User: A phenylalanine stands out at this site, on a helix near a loop of glycine and lysines. The target is glucosamine 6-phosphate N-acetyltransferase from Agaricomycotina, possibly one domain of it.

Target sequence: MTPDSQLDLLFDPSLIPSAIQEQLGPDLHLRPLASDDFKRGHFDVLSVLTAAPQLTPKAYKDNFDELKACAGTYFIIVIVDTSSDKIVGSGSVILERKFLRAAGLVGHIEDIAVSKAVQGKKLGLRIINALEEIGRVRGCYKIILDCSDKNIPFYEKCGFKHKEFQMVRYMADPKDIAKSPASSKL

Starting minibinder: SDEDVQRFAEIFADLFFSAKSLSEYAELAMEKLQEILASEYGDIELDELMDRAAEVVAERSGSKNAALYKKAVKDGFDMAFNLMIMEPQRDR

Here is the predicted structure of the unmutated complex.
Amino acid sequence: MTPDSQLDLLFDPSLIPSAIQEQLGPDLHLRPLASDDFKRGHFDVLSVLTAAPQLTPKAYKDNFDELKACAGTYFIIVIVDTSSDKIVGSGSVILERKFLRAAGLVGHIEDIAVSKAVQGKKLGLRIINALEEIGRVRGCYKIILDCSDKNIPFYEKCGFKHKEFQMVRYMADPKDIAKSPASSKL
Amino acid sequence: SDEDVQRFAEIFADLFFSAKSLSEYAELAMEKLQEILASEYGDIELDELMDRAAEVVAERSGSKNAALYKKAVKDGFDMAFNLMIMEPQRDR
């Protein structure tokens, strides 16, 4: 496994609760996203969610650098299998800074993906918990996410409350998003 | 109640033996969990249900493979939870 000290990490790993790493054990390592994680199967794990074609190394690093330049906004974490140095889980919390609520912060959980190759370790739930803790440490007054109506009771059991419905307008056909100039197929 | 947990555990055991693969079991388990959680039994302890289902499968399978089948049931529940967690992102 590549040591954290050799990686260009998206954010300060001290924001990640040590208790979650302890629960993962020595075979799994939780850390911020690294600028070269395309080498470690980041797109392979994301592909379980939706279209995730490989980016060129330059496009990947450029996107990473854009996220990192927004200090305090984008928190992407990965879980790495220490034996293979491959990503087996990922998730994001994005902090919405407001003037409302006396400069309040809202955390938005997005893009939780777990590899089919690693089961029985509660990775999906542990990623949610890690992202919530990051949001709390950063001072979010609430954490929100979207889910299908069938999963509302599941998230209620996790401590969330159903509040609103999402409205969407697509600016482009979702099928065509994978054809963007920034993507590449391998 | 304990009787309700046992009753649902028997259902998850039936699903386990009817499924053609662990992946199929996980999808069936996800759907059944969604039903139970939306019902009057939605306050059920999920870890207790999982553990009880694993015990039922182990008892039905005989002692020779008990540990293997317990692990498979627990892996299937975890896969079901992960399917629910990832479902909203699949439409992005």

How are mutations judged?

Advisor: Each round is compared with the reference, the best design so far. Every structure and outcome here is computed, with nothing measured.

User: What does M to H at position 79 do? In binder helix 4, this methionine rests against target Q119.

Advisor: Predicted binding is about the same. Histidine keeps that contact and adds a hydrogen bond through its backbone, apparently to little effect. The starting design remains the reference.

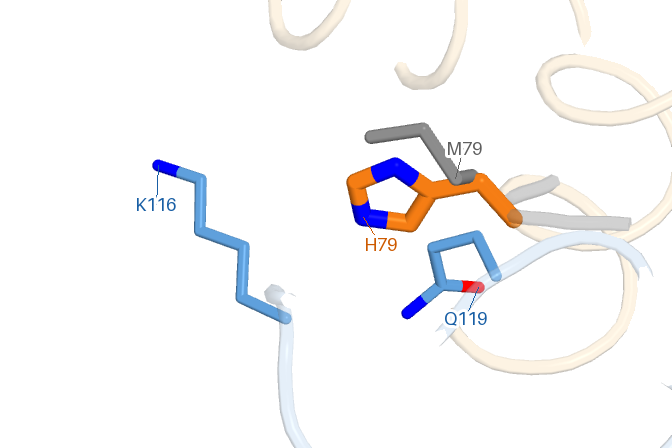
M to H at position 79, with the old side chain gray, the new one orange and target K116 and Q119 blue. Each close-up shows one of several predicted models, with close polar atoms joined by dashes; a bond that most other predictions lack is treated as absent in the text.

User: And R to L at position 90? This loop arginine only grazes target V48, L49 and T50.

Advisor: The two designs are roughly level by the score. Leucine settles against target L49, a hydrophobic pairing that seems to add little.

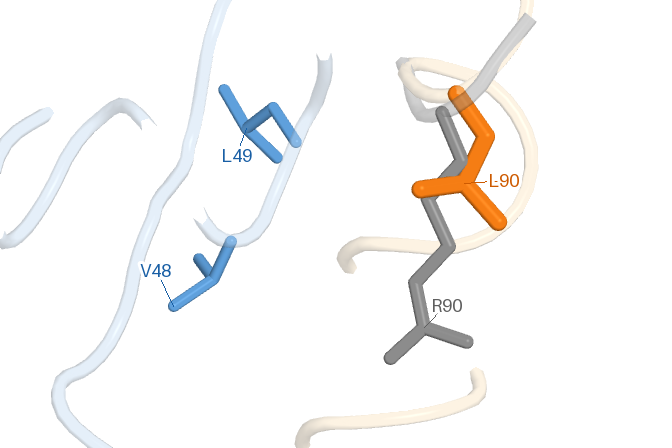
R to L at position 90, beside target V48 and L49.

User: In the same loop, binder R92 forms a salt bridge with target E110, and its backbone bonds to target T50. What about R to Q at position 92?

Advisor: The prediction hardly moves. Glutamine makes no lasting contact, and binder N82 loses its hydrogen bond to target Q119, so these links look dispensable.

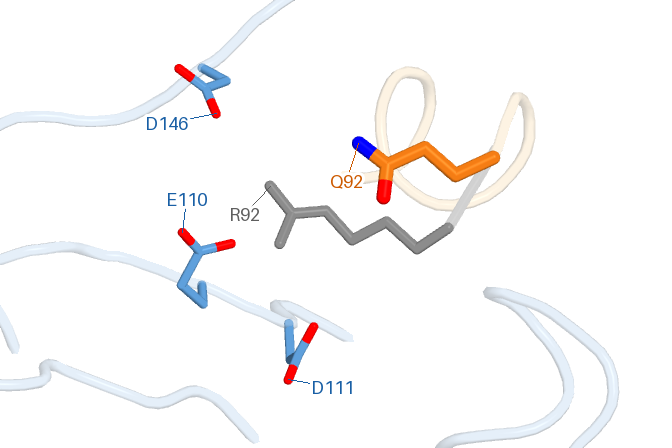
R to Q at position 92, with target E110, D111 and D146.

User: Binder N82, in helix 4, touches target V114 and hydrogen-bonds to target Q119 and the G124 backbone. How does N to S at position 82 fare?

Advisor: It comes out far behind in the prediction. Serine only brushes V114 and makes neither bond, probably because it is too short.

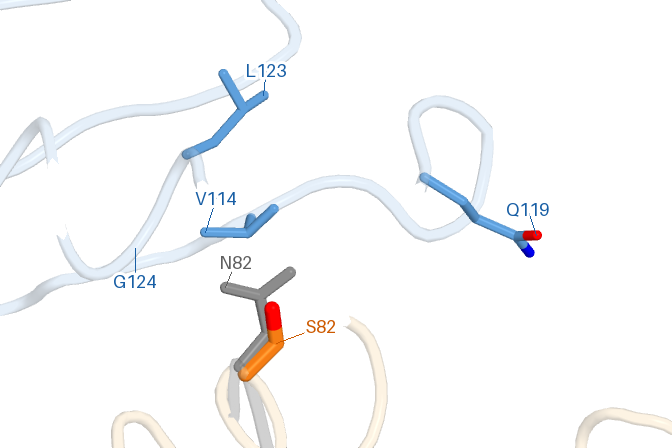
N to S at position 82, among target V114, Q119, L123 and G124.

User: What of M to T at position 84? This helix 4 methionine lies against target N151 and F154, and its backbone bonds to N151.

Advisor: Predicted binding is weaker. Threonine touches both residues, but the hydrogen bond is gone. Its branching near the backbone may disturb the end of the helix.

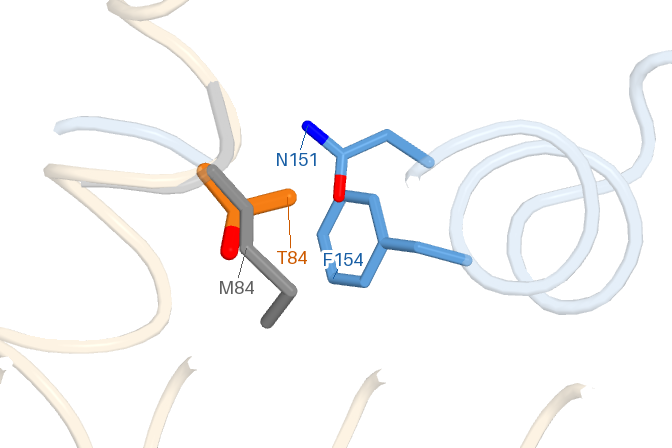
M to T at position 84, beside target N151 and F154.

User: How about N to E at position 82, replacing the asparagine that meets target V114, Q119 and G124?

Advisor: That is far inferior by the score. Glutamate touches Q119 and bonds to the target backbone at G120, K122 and L123, while binder D78 loses its bonds to G120 and K121. The two carboxylates may compete for one loop.

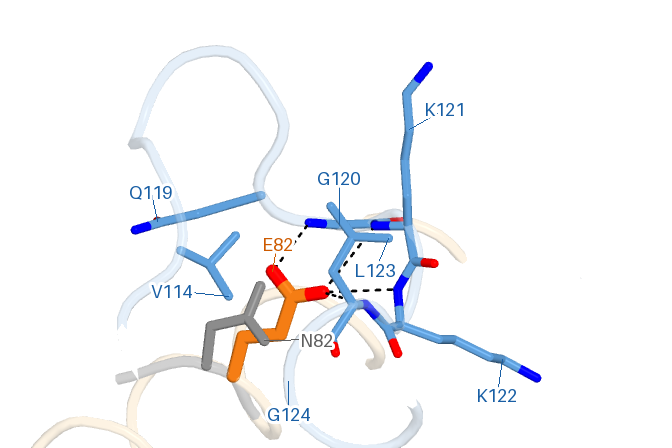
N to E at position 82, with target V114 and Q119 through G124.

User: Binder F81, in helix 4, leans on target F154. What follows from F to V at position 81?

Advisor: Predicted binding is essentially unchanged. Valine reaches both F154 and target L125, suggesting that a smaller hydrophobic group suffices.

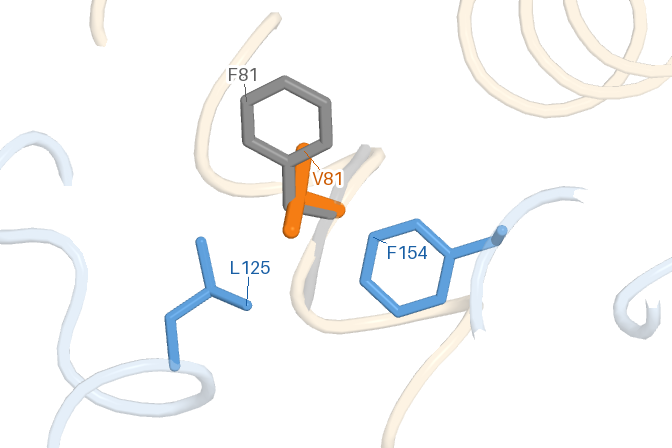
F to V at position 81, near target L125 and F154.

User: Binder D78, also in helix 4, sits against target G120 and hydrogen-bonds to the backbone of G120, K121 and K122. What does D to H at position 78 give?

Advisor: The mutant falls behind in the prediction. Histidine touches G120 and K122 but bonds only to G120. A carboxylate probably suits this run of backbone NH groups better.

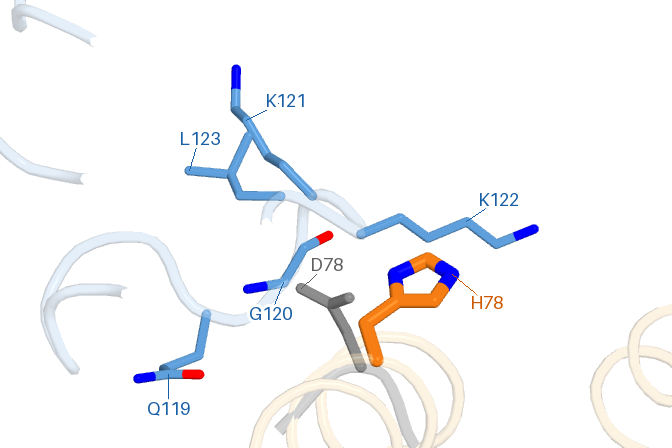
D to H at position 78, along target Q119 through L123.

User: And G to E at position 42? The backbone of this loop glycine bonds to target K157.

Advisor: By the score, it is inferior. The bond persists, so the contacts don't explain the result.

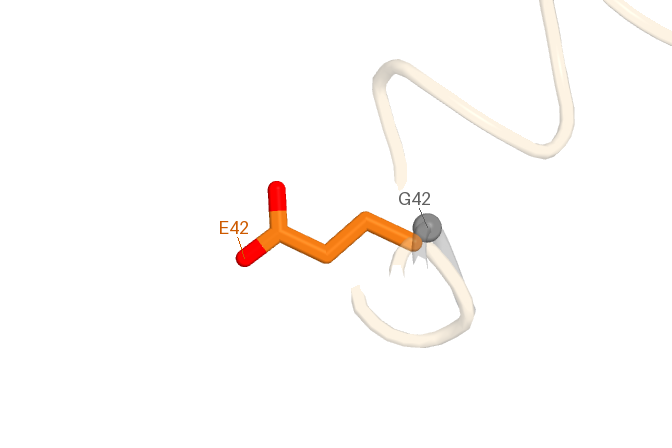
G to E at position 42, with no target residue close enough to draw.

User: What about D to M at position 78, where aspartate binds the target backbone from G120 to K122?

Advisor: Predicted binding is much weaker. Methionine lies along those residues without hydrogen bonds, and binder N82 loses its bond to target Q119. Together with histidine's smaller setback, this suggests that packing cannot replace the backbone bonds.

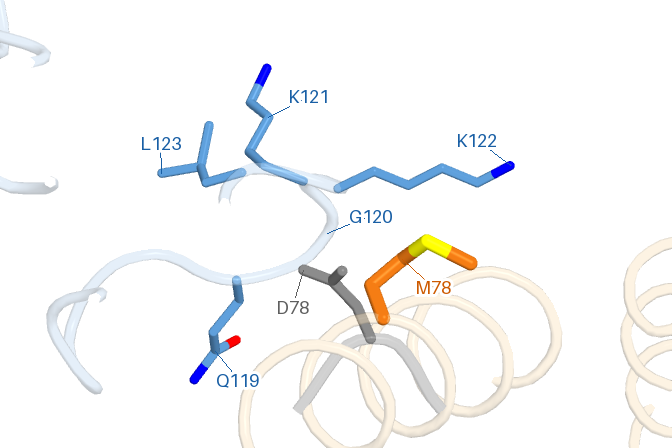
D to M at position 78, along target Q119 through L123.

User: In binder helix 2, Q34 touches target K150 and hydrogen-bonds to target N151. How does Q to W at position 34 do?

Advisor: It comes out behind in the prediction. Tryptophan keeps both interactions and presses against N151. However, binder M84 loses its packing on N151, binder E87 its bond to N151, and binder N82 its bond to target Q119. The bulky ring may crowd its neighbours.

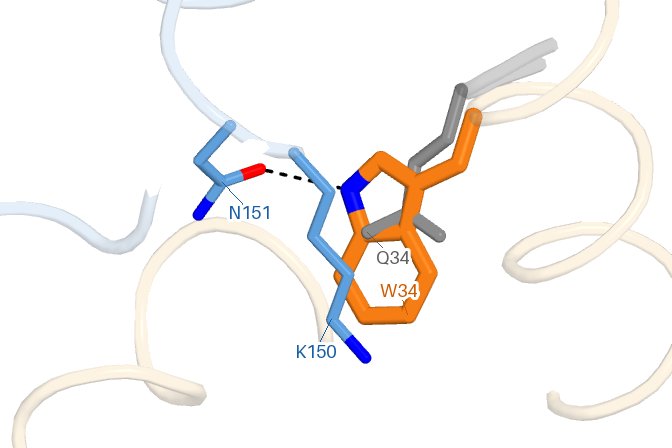
Q to W at position 34, beside target K150 and N151.

User: What happens with N to T at position 82, given asparagine's contacts with target V114, Q119 and G124?

Advisor: Predicted binding weakens. Threonine loses both hydrogen bonds but stays against V114, which may be why it costs less than serine or glutamate.

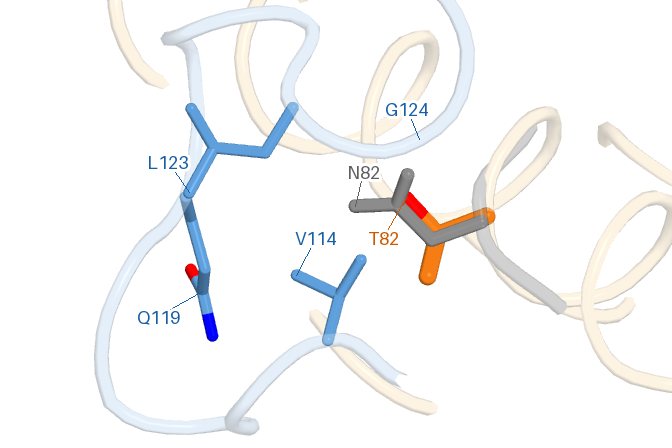
N to T at position 82, among target V114, Q119, L123 and G124.

User: And M to Y at position 79, where methionine rests on target Q119?

Advisor: This mutation is superior by the score and gives a new reference. Tyrosine touches target K116 as well as Q119, while binder D75 shifts from Q119 to target G120. Its ring may cover this loop more fully than methionine or histidine does.

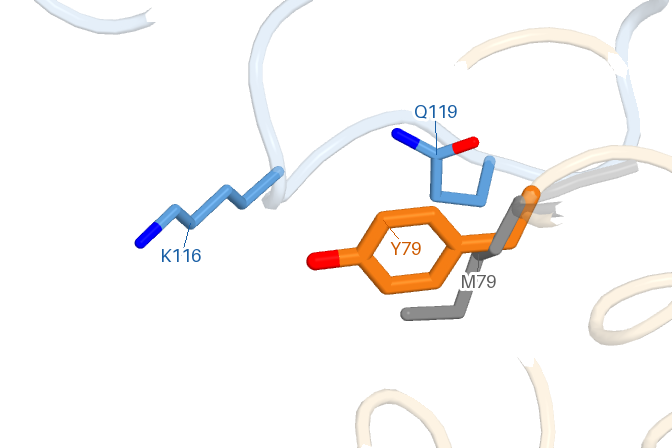
M to Y at position 79, beside target K116 and Q119.

User: In that reference, binder loop residue Q89 touches target L49 and D111. What does Q to N at position 89 do?

Advisor: It comes out ahead in the prediction and joins Y79 in the reference. Asparagine itself has no steady target contact, but binder E87 now lies against target C147 and S148 and bonds to the S148 backbone. Binder P88 leaves target D146 and C147, and binder Y79 leaves target K116. The gain may come from the binder loop resettling.

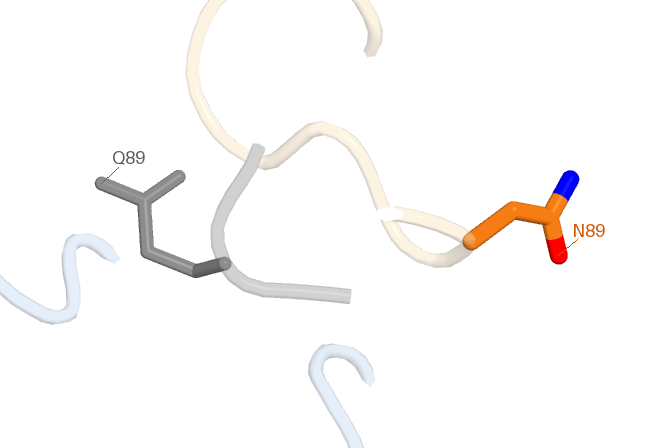
Q to N at position 89, with the old binder laid onto the new pose and no target residue close enough to draw.

User: Binder A38, in helix 2, just skims target P153. What about A to Y at position 38?

Advisor: Predicted binding is weaker than for the reference. Tyrosine lies against target D149, K150 and P153 and bonds to the D149 backbone. These added contacts leave the decline unexplained.

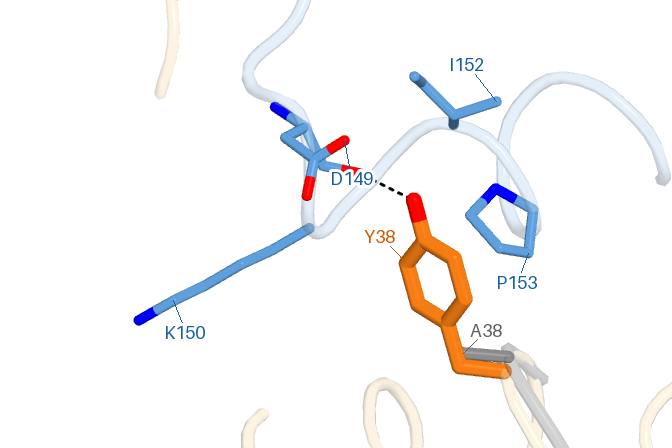
A to Y at position 38, near target D149, K150, I152 and P153.

User: Which design is best overall?

Advisor: The one carrying M to Y at position 79 and Q to N at position 89. It is far superior to the start by the score, and its interface is predicted with confidence.

Final sequence: SDEDVQRFAEIFADLFFSAKSLSEYAELAMEKLQEILASEYGDIELDELMDRAAEVVAERSGSKNAALYKKAVKDGFDYAFNLMIMEPNRDR

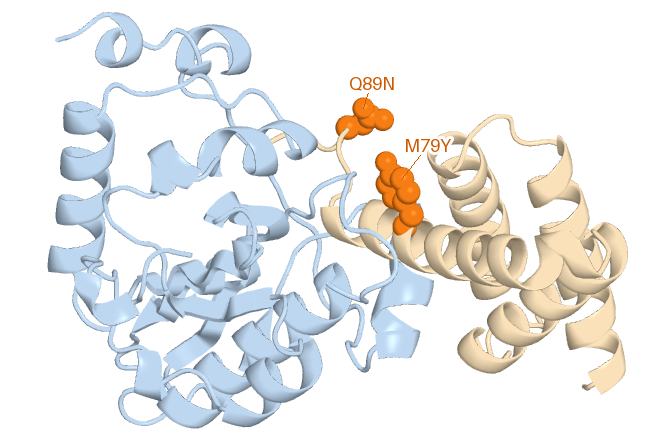
The whole final complex, with the target pale blue, the binder pale orange and the mutated side chains as orange spheres.

User: What does this target want from a binder?

Advisor: The predictions favor short polar side chains that hydrogen-bond to the target backbone: aspartate at binder position 78 for G120 through K122, and asparagine at 82 for G124. Around target N151 they favor binder Q34 and M84, with E87 also bonding there. They prefer tyrosine at binder position 79, asparagine at 89 and glycine at 42.

Binder I85 sits among target I112, L125, I128 and F154, and binder M86 covers target L49, A113 and V114. Hydrophobic side chains look suitable at both, though no round tests them. Binder position 81 tolerates valine, 90 leucine and 92 glutamine.

The predictions argue against histidine or methionine at binder position 78, a smaller hydroxyl side chain or glutamate at 82, threonine at 84, and large aromatic rings at 34 or 38, even where these add contacts.